# Antibody Fv design against a bacterial cysteine-rich CPCC domain-containing protein

Target sequence: MQQAICPCCRFPTLEKRGNDDICKVCKWQDDGQDDPHADEVWGGPNFDYSLTEARKNFKTYRIMFRESDREN

Starting Fv, with heavy and light chains each numbered sequentially: VH: EVQLVESGGGLVQPGGSLRLSCAASGFTFSRYFMSWVRQAPGKGLEWVSLIDIRGSTYYADSVKGRFIISRDNSKNTLYLQMNSLRAEDTAVYYCARNRGLTRMDVWGQGTTVTVSS VL: DIQLTQSPSFLSASVGDRVTITCRASQGSDSRLAWYQQKPGKAPKLLIYGASNLQSGVPSRFSGSGSGTEFKLTISSLQPEDFATYYCQQGYDPSSYTFGQGTRLEIK

In silico complex, binder last:
């Protein structure tokens, strides 16, 4: 079983990095973003989130999303 | 299928103008950064312009003040307005979908601009 | 401005060879380097992003390495379809978005 670590929540939930897989724990859709570039907004599946913001939200809410986006 | 299709290229005299279009399909266009990249005959790739998801625009020094990148998210279309064209602007112009600044993962097939007297 | 210089500019090699192309940055940069392949008459195709991450659908014989000022693209066992020109590219910020000058790879 070859699961990669989700860069947002740190659980082994991805088939491989950078393939747009959705993490079942935190809902980060992995576009390949990671350190040292976690502060950048890349667009695409995570739209205007940076990985840094997603990680902060996971620490607080156990999901990548801002409160305002969770009602969607 | 994810596609980008450029149009609007042609022959134009120096000092003239052209507007290029790039029609996007198969993905949520409004969520992606977009770029124009050009390639002069027999030469390498040269980045021209980028527009981000908030509509902020960026230009190479060689085109700044002459070219205007824009997008219409309701039409899934990227534009490049090219003014005050010069012979050195002669190139194939590609549009590309970006993830951030360096991951241009989808490209169109290009449209040719020829600037000649 | 960060300028990218590729070496060699031209390379001829046989099927099955291991090939390495080098991209040197004029200043150290974060590993935000990408590699593209372009075949004659075609648009470029992304191979590697983030210096070492293989783009989905790209054969595993392609790999990227490096950091700081020196980056390498390696083809572990050259195939006939790998005849192309290869470009490195970096974009540390939007105002310094650059490509290397290209490396033309010919297959014997």
């Amino acid at each position: 079983m070859q699961q990669a670590i989700c860069p947002c929540c740190r659980f082994p939930t991805l088939e491989k990095r950078g393939n747009d897989d959705i993490c079942k724990v935190c809902k980060w859709q992995d576009d390949g973003q990671d350190d040292p570039h976690a502060d950048e907004v890349w667009g695409g599946p995570n739209f205007d989130y940076s990985l840094t913001e997603a990680r902060k939200n996971f620490k607080t809410y156990r999901i990548m999303f801002r409160e305002s986006d969770r009602e969607n | 299928e994810v596609q980008l299709v450029e149009s609007g290229g042609g022959l134009v005299q120096p000092g003239g103008s052209l507007r290029l279009s790039c029609a996007a399909s198969g993905f949520t266009f409004s969520r992606y950064f977009m770029s124009w990249v050009r390639q002069a005959p027999g030469k390498g790739l040269e980045w021209v312009s980028l527009i981000d998801i908030r509509g902020s625009t960026y230009y190479a020094d060689s085109v700044k003040g002459r070219f205007i990148i824009s997008r219409d998210n309701s039409k899934n279309t990227l534009y490049l307005q090219m003014n005050s064209l010069r012979a050195e602007d002669t190139a194939v112009y590609y549009c590309a979908r970006n993830r951030g600044l360096t991951r241009m993962d989808v490209w169109g097939q290009g449209t040719t601009v020829t600037v000649s007297s | 401005d960060i300028q990218l210089t590729q070496s060699p500019s031209f390379l001829s090699a046989s099927v099955g060879d291991r090939v390495t192309i080098t991209c040197r940055a004029s200043q150290g940069s974060d590993s935000r380097l990408a590699w593209y392949q372009q075949k004659p008459g075609k648009a470029p195709k992304l191979l590697i992003y983030g210096a070492s991450n293989l783009q989905s659908g790209v054969p595993s014989r392609f790999s990227g390495s490096g950091s700081g000022t020196e980056f390498k693209l390696t083809i572990s066992s050259l195939q006939p379809e790998d005849f192309a020109t290869y470009y490195c590219q970096q974009g540390y910020d939007p105002s310094s978005y650059t490509f290397g000058q290209g490396t033309r790879l010919e297959i014997k």

All structures and binding changes described here were computed predictions, not measurements.

## Candidate 1: heavy S30L, R31Y and F33I

Applied to the starting binder, heavy S30L, R31Y and F33I yielded a far looser predicted binder. All three sat in CDR-H1. S30 had grazed target F47 and F33 had rested on target W42, while R31 had lain against target G44 and F47 and hydrogen-bonded to the backbone of G44 and P45. The candidate had no reliable pose, and the loss could not be assigned to any one swap.

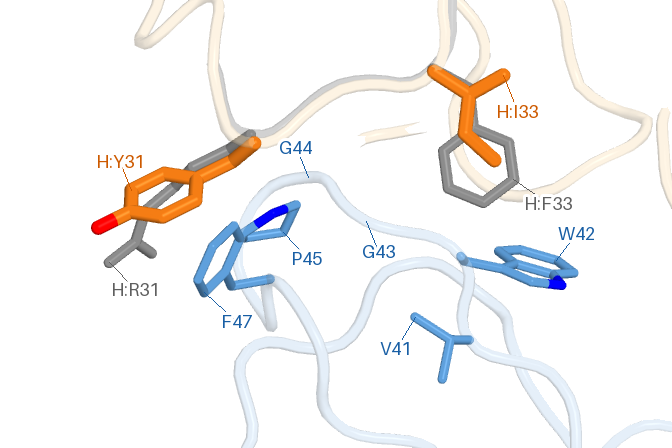
Heavy R31Y and F33I on the earlier pose near target W42, G44, P45 and F47, with old side chains gray, new ones orange and target residues blue. Here and below, any dashes link polar atoms that lie close in one sampled model; the description keeps to bonds found in a majority of the models.

## Candidate 2: heavy F33T

Variant heavy F33T behaved as a severely compromised binder in the prediction. The phenylalanine had packed against target W42, and with threonine there the complex could not be placed with confidence. A small polar side chain probably could not replace the broad face that one aromatic ring offered another.

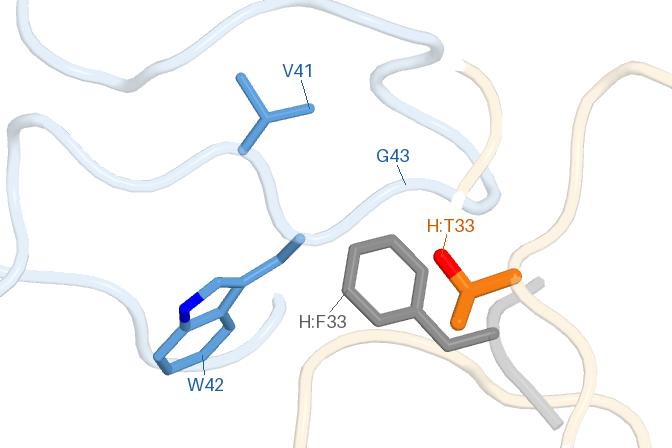
Heavy F33T beside target V41, W42 and G43.

## Candidate 3: heavy G100L, light S31R and light Y49A

For this binder, heavy G100L with light S31R and Y49A was predicted to hinder binding greatly. Heavy G100, in CDR-H3, had formed a backbone-to-backbone hydrogen bond with target W42. Light S31 had brushed target H37, and the framework residue light Y49 had leaned on target G32. No dependable pose emerged. Either the added bulk or the lost tyrosine ring could have been responsible.

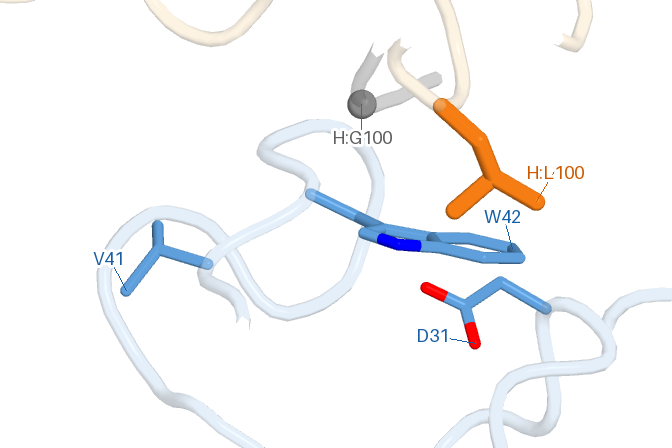
Heavy G100L on the earlier pose, near target D31, V41 and W42.

## Candidate 4: heavy R103I

Heavy R103I was evaluated, and the computed verdict was a large loss. This CDR-H3 arginine had donated a hydrogen bond to the backbone of target D31. The isoleucine candidate gave no trustworthy pose, which suggested that a branched, wholly nonpolar side chain was poorly suited to a spot beside polar backbone groups.

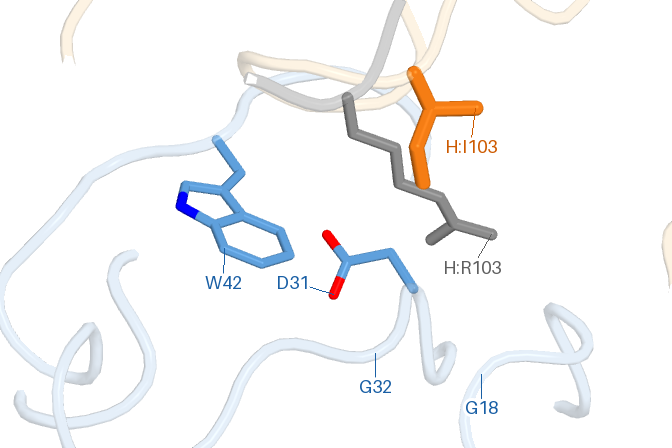
Heavy R103I with target G18, D31, G32 and W42.

## Candidate 5: heavy G100V

The change was heavy G100V, and the binder's predicted hold on the target became much looser. Glycine had bonded to target W42 through its backbone, whereas the valine candidate had no settled binding mode. Valine branches right next to the main chain, so it may have crowded that close approach or disfavored the loop shape behind it.

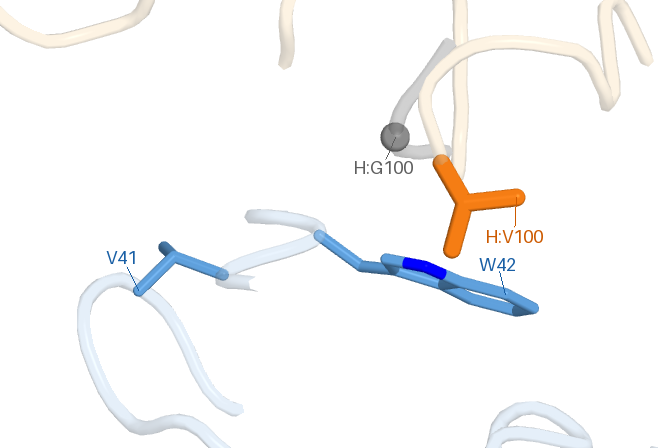
Heavy G100V on the earlier pose, next to target V41 and W42.

## Candidate 6: heavy F33Q

Against the running best, heavy F33Q was predicted to be far weaker. No convincing complex was modelled once the ring lying on target W42 was gone. Glutamine reaches farther than threonine, but it is flexible and polar, so length alone did not appear to be enough here.

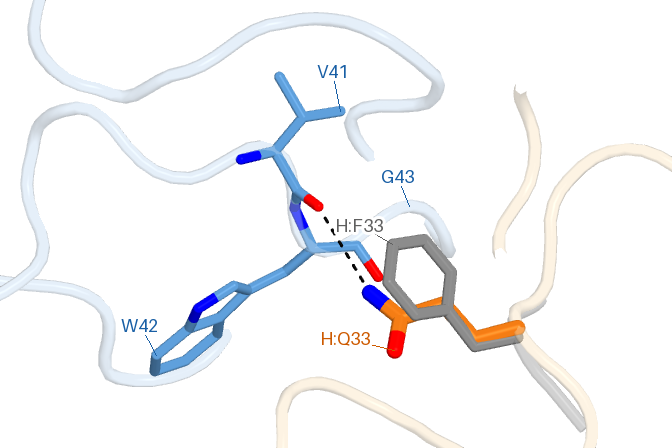
Heavy F33Q facing target V41, W42 and G43.

## Candidate 7: heavy Y32H, heavy F33R and light Y49F

Heavy Y32H and F33R, applied together with light Y49F, yielded a much looser modelled binder. The original residues had packed against target G44, W42 and G32, respectively, and the candidate's pose was too uncertain to show what replaced those contacts. The result fitted the earlier losses at heavy F33, although the other two swaps may have contributed.

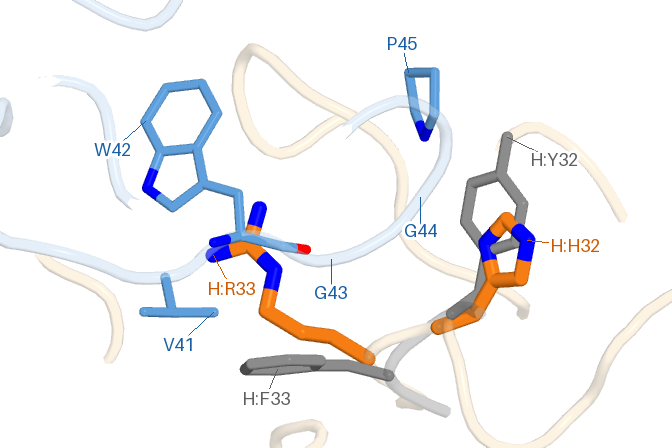
Heavy F33R and Y32H along target V41 to P45.

## Candidate 8: heavy R99W, heavy R103K and light S56F

The variant carrying heavy R99W, heavy R103K and light S56F behaved as a compromised binder in the prediction. Heavy R99, in CDR-H3, had formed a salt bridge with target D20, whereas tryptophan lay against target D31, W42 and P45. Heavy K103 only skimmed target D31 and W42, without arginine's hydrogen bond. In CDR-L2, light F56 traded serine's hydrogen bond to target N19 for packing on K16 and N19.

Elsewhere, heavy T102 reached target W42 and heavy I53 left target G43. The new packing apparently did not repay the lost polar interactions.

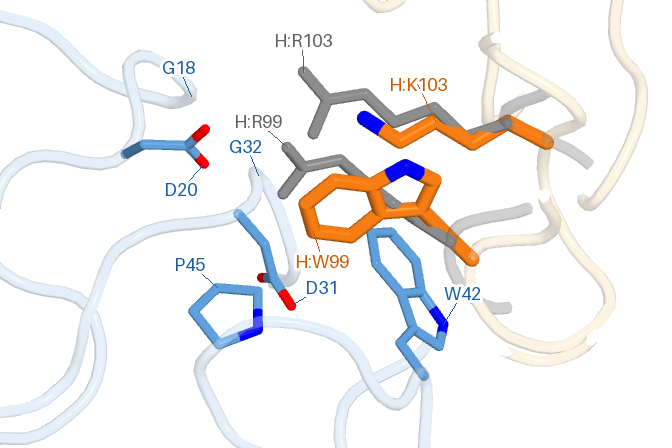
Heavy R99W and R103K among target D20, D31, W42 and P45.

## Candidate 9: heavy S30M, I53R and R54L

For this binder, heavy S30M, I53R and R54L were expected to hinder binding severely. I53, in CDR-H2, had nestled against target G43, F47 and D48. S30 had only just reached target F47, and R54 had no consistent partner. The candidate could not be docked reliably. Placing a long, charged residue where isoleucine had packed was a plausible cause, but that swap was not tested alone.

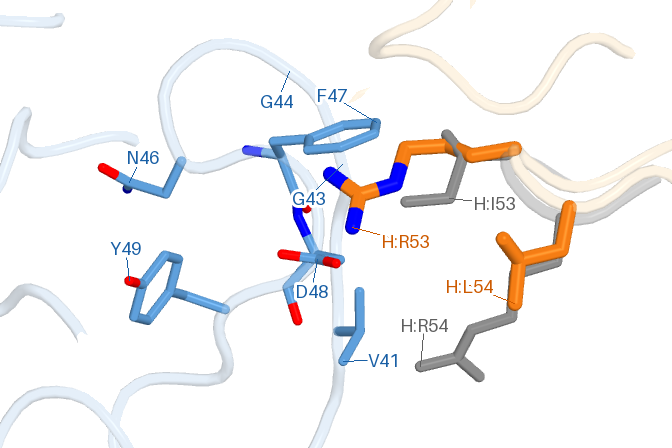
Heavy I53R and R54L on the earlier pose, near target G43, F47 and D48.

## Candidate 10: heavy Y32P, light S31G and light S56G

Heavy Y32P was assessed with light S31G and S56G, and the predicted verdict was a large loss. The swaps removed the tyrosine ring on target G44, a faint contact with target H37 and the hydroxyl that bonded to target N19. No credible pose remained. Proline restricts a backbone and glycine loosens it, so altered loop shapes may also have played a part.

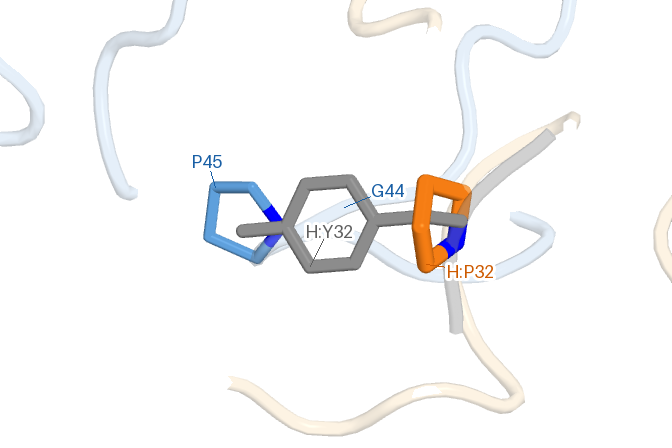
Heavy Y32P on the earlier pose, beside target G44 and P45.

## Candidate 11: heavy R103Q

With the change heavy R103Q, the binder's computed hold on the target was neither tighter nor looser. Glutamine gave up the hydrogen bond to the target D31 backbone and packed against W42 instead. That bond and the positive charge therefore seemed dispensable, and the earlier loss with isoleucine more likely reflected its shape or lack of polarity. The swap was not kept.

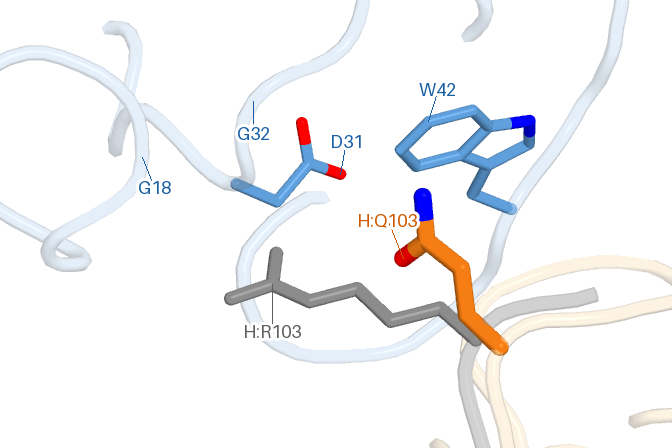
Heavy R103Q amid target G18, D31, G32 and W42.

## Candidate 12: heavy F33N

Compared with the running best, heavy F33N was far weaker in the prediction. As with threonine and glutamine, replacing the ring on target W42 left no well-defined complex. The pattern suggested that this tryptophan needed a large nonpolar partner.

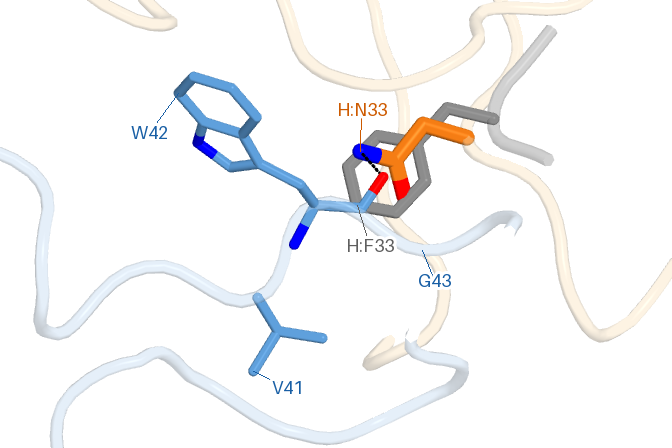
Heavy F33N close to target V41, W42 and G43.

## Candidate 13: heavy N98Y

Applied to this binder, heavy N98Y yielded a tighter predicted binder and became the running best. The CDR-H3 asparagine had made only marginal contact with target W42, and the tyrosine had no persistent target contact at all. The gains appeared elsewhere: heavy Y32 now packed against target P45, and heavy L101 against target H37. The tyrosine may have acted indirectly, by bracing the neighboring loops, though the contacts did not establish this.

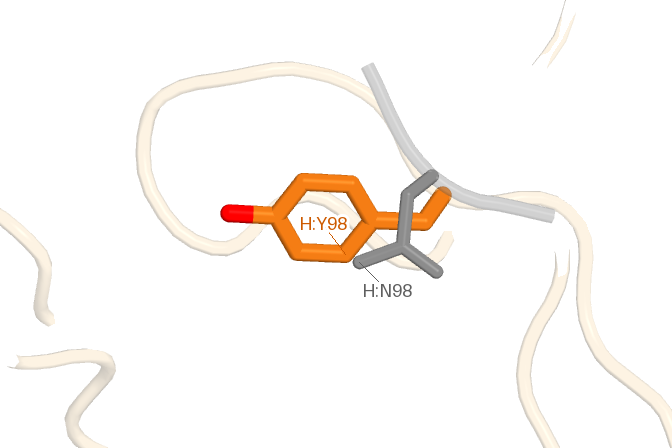
Heavy N98Y, with no target residue close enough to be drawn.

## Candidate 14: heavy R54K, heavy R99F and light Y49M

Variant heavy R54K, heavy R99F and light Y49M behaved as a poorer predicted binder than the N98Y design. In that design heavy R54 had a salt bridge with target D48, which lysine did not maintain. Heavy F99 replaced the salt bridge to target D20 with packing on D20 and P45. Light Y49 had grazed target G18, and methionine made similarly faint contact with G18, N19 and D20.

Heavy R103 took over the pairing with target D20, while heavy F33 gained target G43 and heavy T102 gained W42. However, heavy R31 lost its packing on target G44 and its bond to P45, and heavy Y32 also left P45. As in candidate 8, an aromatic at heavy 99 accompanied a loss without being isolated as its cause.

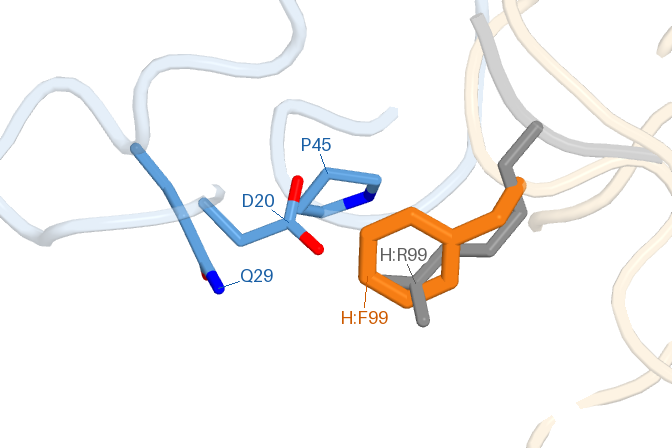
Heavy R99F near target D20, Q29 and P45, with the old binder laid onto the new pose.

## Candidate 15: heavy G100H, heavy R103K and light R32S

For this binder, heavy G100H and R103K with light R32S were predicted to help binding, and all three were carried forward alongside heavy N98Y. Heavy G100 had by then been only lightly in contact with target W42, and histidine packed against it. Heavy K103 dropped arginine's hydrogen bonds to the backbone of target G18 and D31, and light S32, in CDR-L1, dropped the salt bridge with target E40. Neither found a steady new partner.

Heavy L101 gained packing on target G18 and D31, and heavy I53 on V41. Heavy R31 lost its packing on target G44 and its bond to P45, and heavy Y32 lost P45. Histidine's flat ring may have suited W42 better than the valine or leucine tried earlier, but the background differed and no swap could be credited alone.

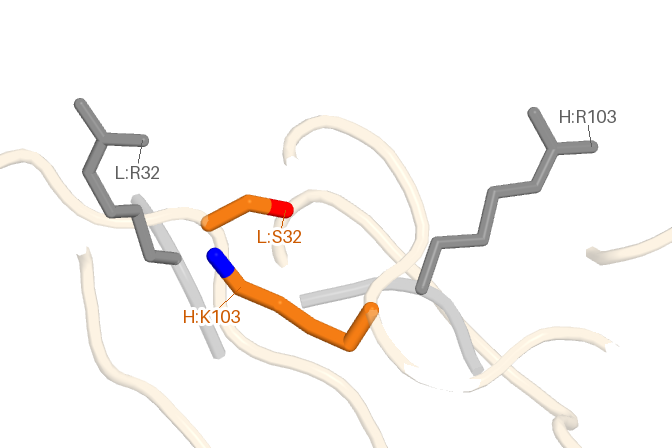
Light R32S and heavy R103K, with the old binder laid onto the new pose and no target residue close enough to be drawn.

## Candidate 16: heavy F33H, heavy R54E and light Y92E

Heavy F33H, heavy R54E and light Y92E were evaluated together, and the computed verdict was a large loss. Heavy F33 had rested on target W42, heavy R54 had skimmed V41 and D48, and light Y92, in CDR-L3, had packed against H37, E40 and W42. The candidate had no reliable pose. It altered two partners of W42 and added negative charges near target E40 and D48, any of which might have hurt.

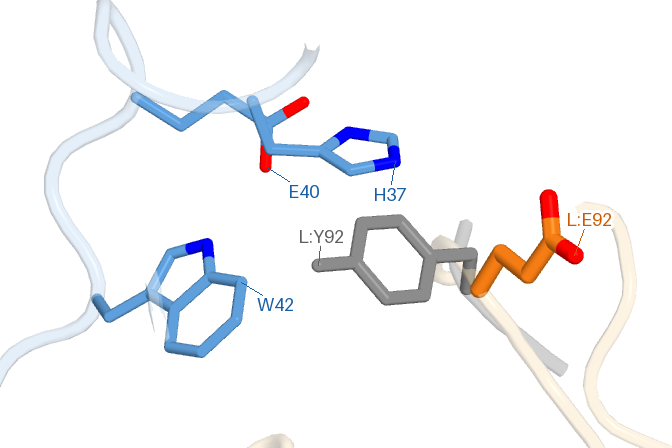
Light Y92E on the earlier pose, near target H37, E40 and W42.

## Candidate 17: light Y92E

The change was light Y92E alone, and the predicted hold on the target was again much looser. With the tyrosine gone from target H37, E40 and W42, the binding mode was unresolved. Glutamate probably both removed useful ring packing and repelled E40. This swap was enough to produce a loss like that of candidate 16, leaving the effects of the two heavy swaps there unknown.

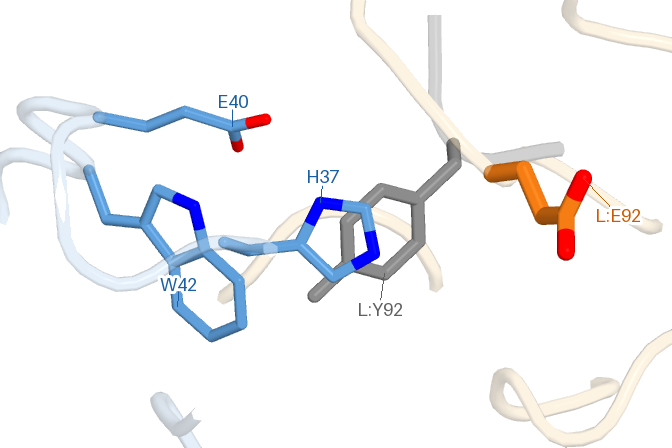
Light Y92E alone on the earlier pose, beside target H37, E40 and W42.

## Candidate 18: heavy R54K

Against the running best, heavy R54K was predicted to be about equivalent. Arginine had made only glancing contact with target V41 and D48, and lysine kept just the touch on V41. Exchanging one positive residue for another seemed to matter little at this now peripheral position, and the swap was not adopted.

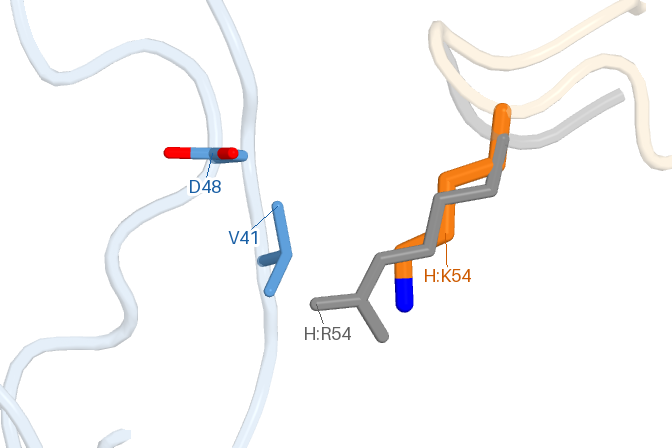
Heavy R54K with target V41 and D48.

## Final design

The best design was candidate 15, carrying heavy N98Y, G100H and R103K and light R32S. It was predicted to bind far better than the starting Fv, with moderate confidence in the modelled interface.

Final sequence: VH: EVQLVESGGGLVQPGGSLRLSCAASGFTFSRYFMSWVRQAPGKGLEWVSLIDIRGSTYYADSVKGRFIISRDNSKNTLYLQMNSLRAEDTAVYYCARYRHLTKMDVWGQGTTVTVSS VL: DIQLTQSPSFLSASVGDRVTITCRASQGSDSSLAWYQQKPGKAPKLLIYGASNLQSGVPSRFSGSGSGTEFKLTISSLQPEDFATYYCQQGYDPSSYTFGQGTRLEIK

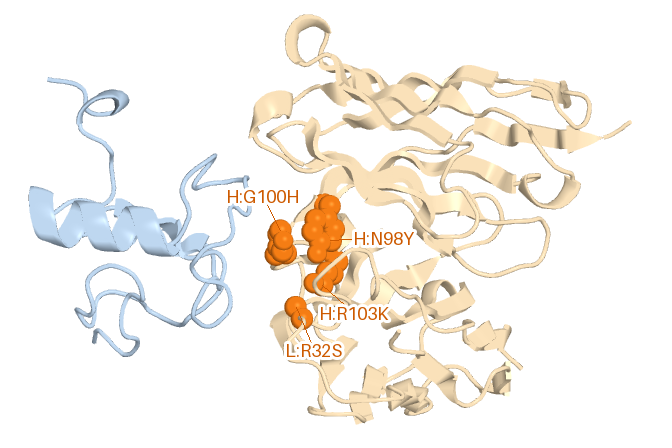
The final complex, with the target pale blue, the binder pale orange and side chains that differ from the start as orange spheres.

## What the predictions favored

The site consisted mostly of target loops, and the predictions favored surrounding target W42 with rings: heavy F33, heavy H100 and light Y92, the last also covering target H37 and E40. Heavy R31 and Y32 held target G44 through a backbone hydrogen bond and packing, respectively, with R31 also lying on F47. Aliphatic side chains suited the flanking patches, heavy I53 on target V41, G43 and D48, and heavy L101 on G18, D20 and D31.

The polar anchors were heavy R99, whose positive charge paired with target D20, and light N53, hydrogen-bonded to target K16. Tyrosine was preferred to asparagine at heavy 98 despite making no steady contact. Heavy 103 accommodated long polar side chains, heavy 54 took arginine or lysine, and the salt bridge from light R32 was not required.

The clearest things to avoid were polar replacements for heavy F33, glutamate at light 92 and, at least in the starting background, valine at heavy 100 and isoleucine at heavy 103. Aromatics at heavy 99 and arginine at heavy 53 also looked unfavorable, though they were tested only in combination with other swaps.